# Nanobody edits against pig triokinase/FMN cyclase

The nanobody in this study covered a mostly helical surface of pig triokinase/FMN cyclase (TKFC), where exposed leucines and a tyrosine lay among charged residues and glycine-rich loops. The structures were modeled rather than measured, so every effect on binding is a prediction too.

Target sequence: KQMVRVLERVCTTLLGLEDQLNALDRAAGDGDCGTTHSRAARAIQGWLKESPPPASPAQLLSKLSLLLLEKMGGSSGALYGLFLTAAAQPLKAKTDLAAWSAAMDAGLEAMQKYGKAAPGDRTMLDSLWAAGQELQAWKSPGANLLPVLTKALLENAEAAAEATKNMEAGAGRASYISSARLDQPDPGAVAAAAILRAILE

Starting nanobody: QLQLVESGGGLVQPGGSLRLSCEASGFTFSESAMGWYRQAPGKQRELVAFIYSEGYTSNADSVKGRFTISRDNAKNTVYLQMNSLRPEDTAIYYCAATGYNNGSKKDYWGKGTPVTVSS

Residues are numbered sequentially along each chain, without an antibody numbering scheme. Each variant was built on and compared with the best design so far, called the parent.

Variant 1. E31Y and N101W changed two binder loops at once. In CDR1, E31 had rested against target K116, while in CDR3, N101 had hydrogen-bonded to that lysine's backbone. Swapping in the pair was predicted to leave the nanobody a weaker binder. Y31 only grazed target G172 and W101 lay against target A174, although CDR2 gained contacts with target Y114 and K116. The bulky rings may have fitted poorly around K116, but neither edit could be blamed alone.

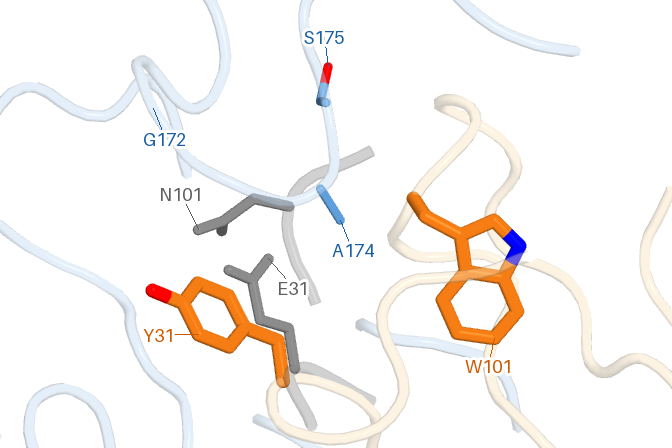
E31Y and N101W near target G172, A174 and S175, with old side chains in gray, new ones in orange and target residues in blue. These views use one predicted model apiece and draw its polar contacts as dashes; a bond that most other predictions lack is treated as absent in the text.

Variant 2. E54L put leucine in place of a CDR2 glutamate that had packed against target Y114. Assessed in the model, this binder fell far short of the parent. No reliable bound arrangement emerged, so contacts could not explain the result. Leucine can pack against tyrosine in principle, but this position may have needed a polar or charged tip.

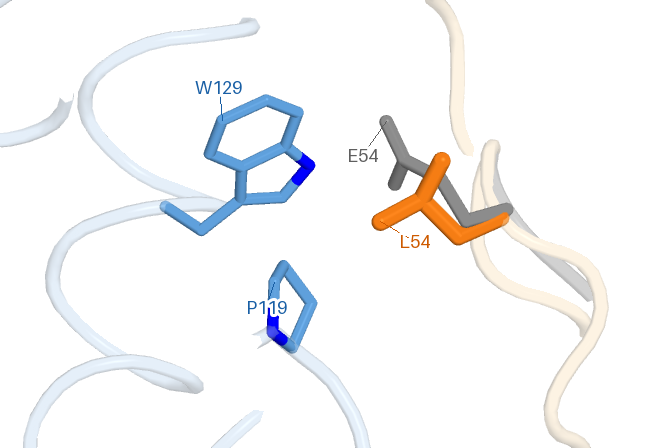
E54L with target P119 and W129, the old binder overlaid on the new pose.

Variant 3. D107L replaced a CDR3 aspartate that had hydrogen-bonded to the backbone of target G74. The edit seemed to diminish predicted affinity sharply, and the nanobody could not be placed on the target with confidence. Leucine is close to aspartate in size but has no hydrogen-bonding side chain, which made loss of that bond a plausible cause.

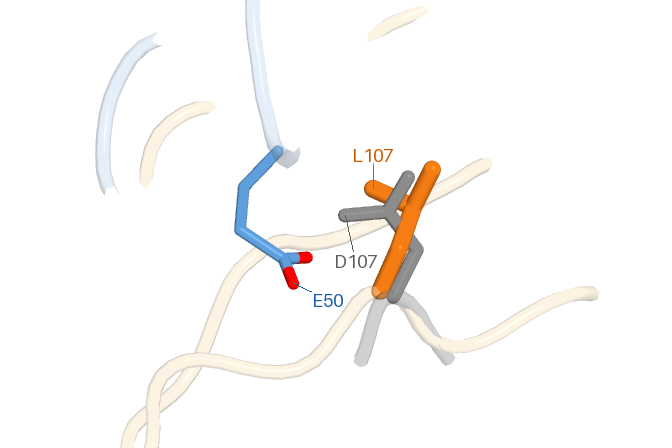
D107L with target E50, the old binder overlaid on the new pose.

Variant 4. E31N and Y100T shortened two binder side chains, which had touched target K116 and G115, respectively. With this pair, predicted binding went up, and the variant became the parent. N31 only brushed K116 and T100 held no lasting contact, while binder Y56 gained packing against target Y114. Smaller residues may have let the neighboring CDR2 settle more closely, though the contributions of the two edits could not be separated.

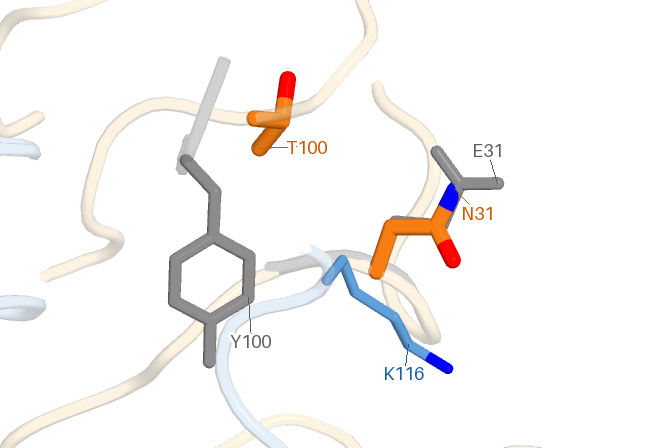
E31N and Y100T with target K116, the old binder overlaid on the new pose.

Variant 5. N101A trimmed a CDR3 asparagine that, in the new parent, no longer touched the target consistently. Swapping in alanine was expected to give an equally good binder, and the parent was kept. Alanine found no stable contact either, suggesting that the amide had contributed little in this setting.

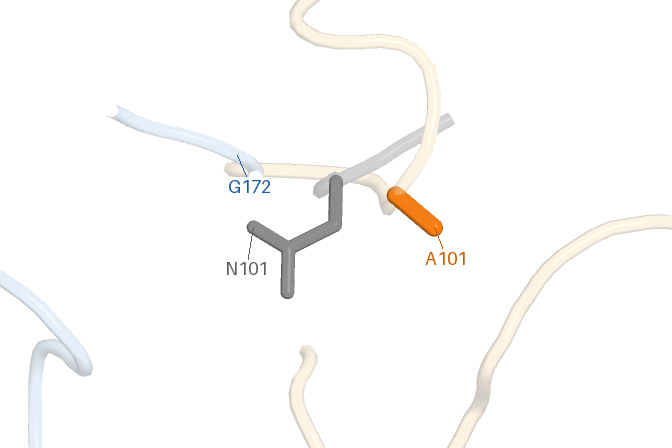
N101A with target G172.

Variant 6. N101P put proline at the same unengaged position. When assessed, the modeled binder performed like the parent, so the edit was left out. P101 lay against target G115 and K116, binder T98 met target S75, and binder N102 reached target A171 and G172. Proline restricts the backbone and may have rearranged the loop, but the added contacts brought no clear benefit.

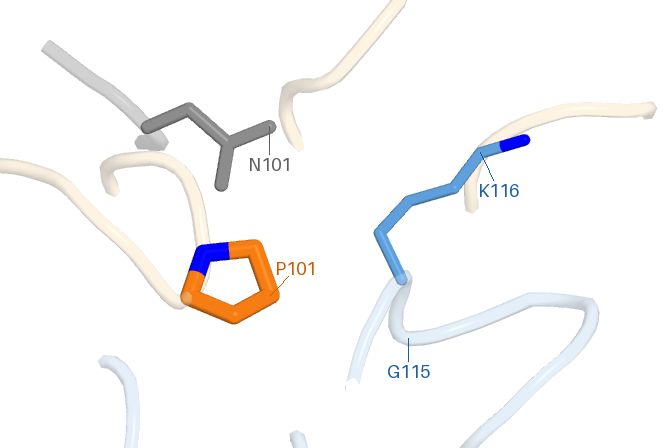
N101P with target G115 and K116, the old binder overlaid on the new pose.

Variant 7. S32F enlarged a CDR1 serine that had no regular contact with the target. It seemed to leave computed affinity intact and was not retained. F32 also stayed clear of the target. Elsewhere, binder G99 bonded to target S75 and binder T100 engaged target L79 and G115, while binder S53 lost its hydrogen bond to the backbone of target Y114. These indirect changes may have canceled out.

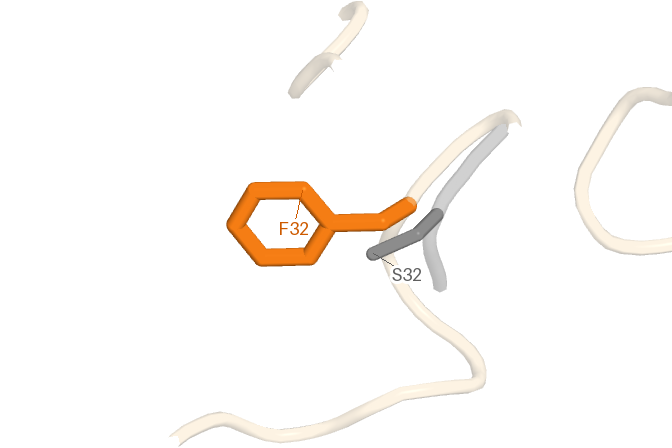
S32F, with no target residue close enough to draw.

Variant 8. D107H exchanged the aspartate bonded to the backbone of target G74 for histidine. Here, predicted binding went down slightly. H107 preserved the bond and packed against target G73 and G74, but despite some extra packing elsewhere, the salt bridge between binder D61 and target K63 disappeared. Histidine's much milder penalty compared with leucine supported the idea that hydrogen bonding mattered at this position.

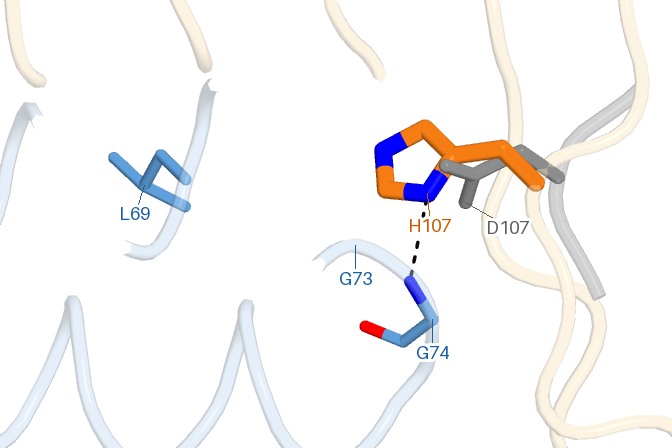
D107H with target L69, G73 and G74.

Variant 9. S32Y replaced the noncontacting CDR1 serine with tyrosine. The swap was predicted to make a slightly stronger binder and was carried forward. Y32 itself made no persistent target contact, but binder T100 and N101 gained hydrogen bonds to the backbones of target G115 and K116. Binder S53 and K105 lost bonds to target Y114 and S75. The benefit was probably indirect, through loop positioning, and the contacts did not clearly show why tyrosine helped when phenylalanine had not.

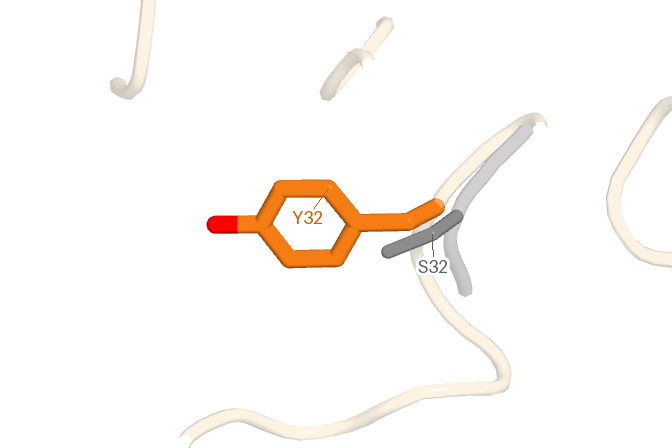
S32Y, with no target residue near enough to show.

Variant 10. N101V removed an asparagine that now both leaned on target K116 and bonded to its backbone. Assessed computationally, the binder matched the parent, which stayed in place. Valine kept the packing and lost the bond, while binder N102 gained bonds to the backbones of target D121 and R122 and touched T123. The neighboring residue may have made up the difference.

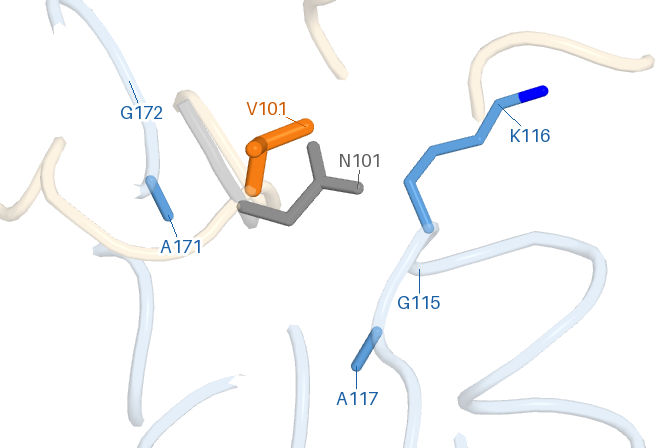
N101V with target G115, K116, A117, A171 and G172.

Variant 11. K105I changed a CDR3 lysine that had formed a salt bridge with target D25, packed against D30 and sat near the similarly charged R173. Isoleucine seemed to diminish modeled affinity. It only skimmed target G74, S75, G172 and R173. Binder N102 gained contacts, but binder D61 and N101 lost their polar links to target K63 and K116. A branched hydrophobic side chain probably suited this charged patch poorly.

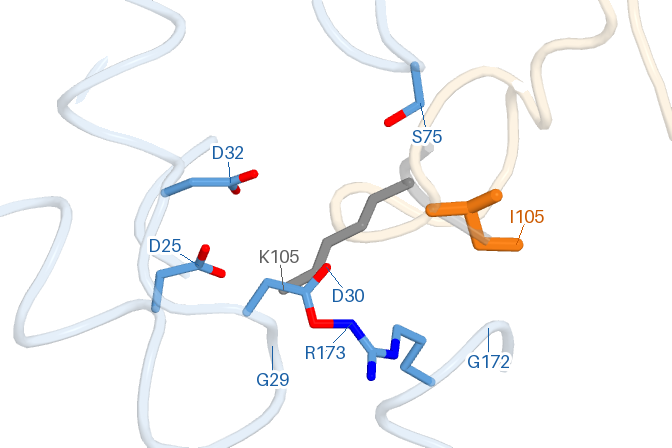
K105I with target residues including D25, D30, D32, S75 and R173.

Variant 12. K105S replaced the same lysine, with its bridge to target D25 and its proximity to target R173, with serine. For this edit, computed binding went up, giving a new parent. S105 hydrogen-bonded to target D32. Isoleucine had also removed the positive charge, so relief of repulsion was unlikely to be the whole explanation. Serine probably combined that relief with a small hydroxyl-bearing side chain suited to the acidic loop.

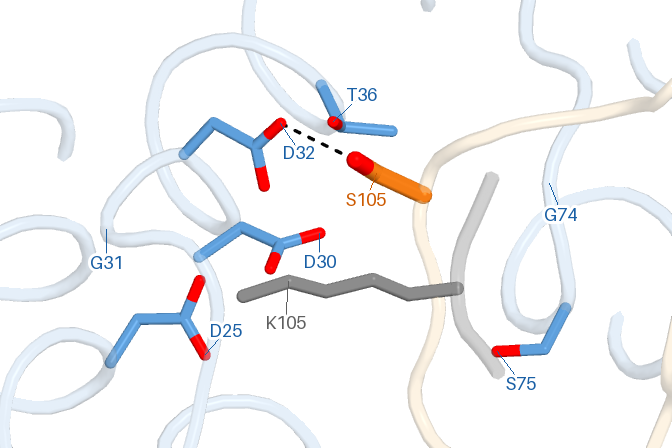
K105S with target residues including D25, D30, D32 and T36.

Variant 13. Y52F removed the hydroxyl from a CDR2 tyrosine that had bonded to the backbones of target A78 and L82 and packed against both, as well as Y114. Swapping in phenylalanine was predicted to weaken binding. The ring kept its packing partners, but the hydrogen bonds vanished. Binder D61 also lost its salt bridge, S58 gained a bond to target T85, and N101 shifted from target K116 toward A171 and G172. The hydroxyl likely helped anchor the ring on the helix.

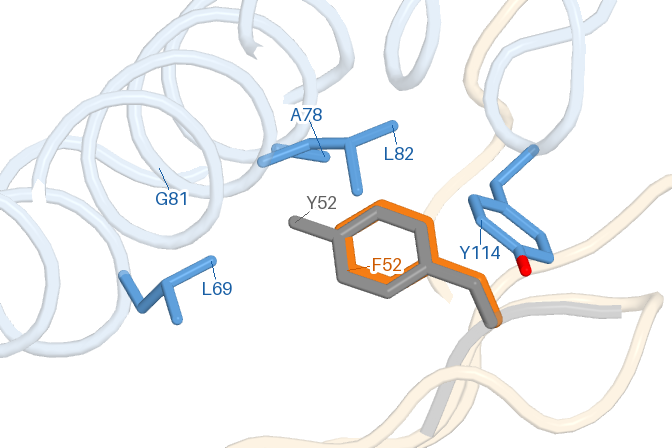
Y52F with target L69, A78, G81, L82 and Y114.

Variant 14. S30T added a methyl group to a CDR1 residue whose backbone had hydrogen-bonded to target K116. Predicted binding stayed put, and the edit was not adopted. T30 kept the bond, probably because it did not depend on the side chain. Binder S53 and N102 gained bonds to target K116 and R173, while binder Q44 lost its bond to target K71.

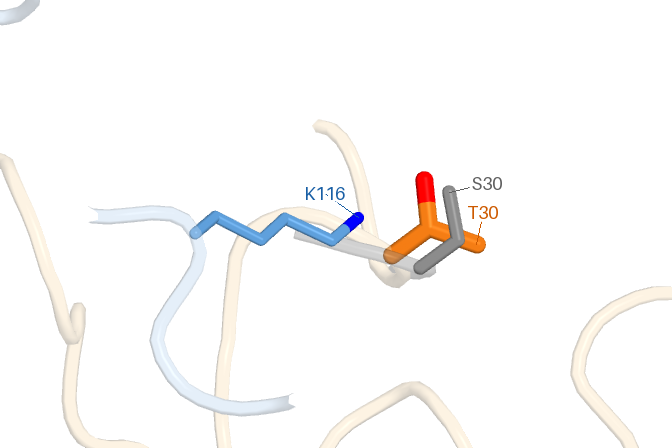
S30T with target K116.

The best design overall was variant 12, which carried E31N, S32Y, Y100T and K105S. It was predicted to bind far better than the starting nanobody, with a confidently modeled interface.

Final nanobody: QLQLVESGGGLVQPGGSLRLSCEASGFTFSNYAMGWYRQAPGKQRELVAFIYSEGYTSNADSVKGRFTISRDNAKNTVYLQMNSLRPEDTAIYYCAATGTNNGSSKDYWGKGTPVTVSS

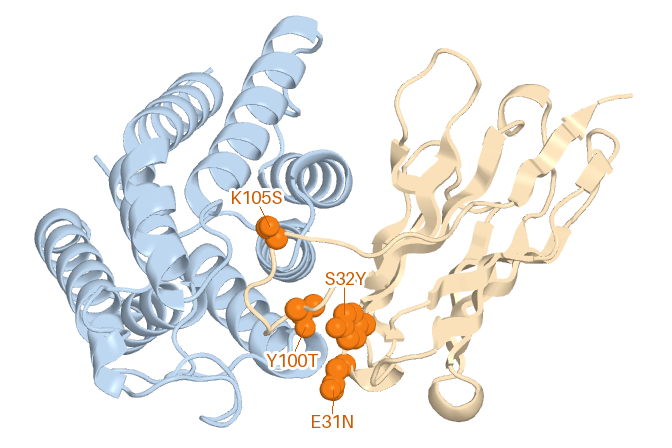
The final complex, with the target in pale blue, the binder in pale orange and side chains that differ from the start as orange spheres.

For this target, the predictions favored hydrophobic packing on the helices, held in place by polar contacts. Binder L47, F50, Y52 and Y56 covered the patch formed by target L66, L69, A78, L82 and Y114, while framework residues Y37, Q44 and D61 added polar links. Of these binder positions, only 52 was edited, and tyrosine was preferred over phenylalanine.

Around that core, the models favored glutamate at binder position 54, aspartate at 107 facing the backbone of target G74, and a small hydrogen-bonding residue at 105 facing target D32. Aliphatic replacements were best avoided at all three. Smaller polar residues at 31 and 100 helped as a pair, and tyrosine at 32 helped slightly. Position 30 accepted threonine, and 101 accepted alanine, proline or valine, but large aromatics at 31 and 101 together lowered predicted binding.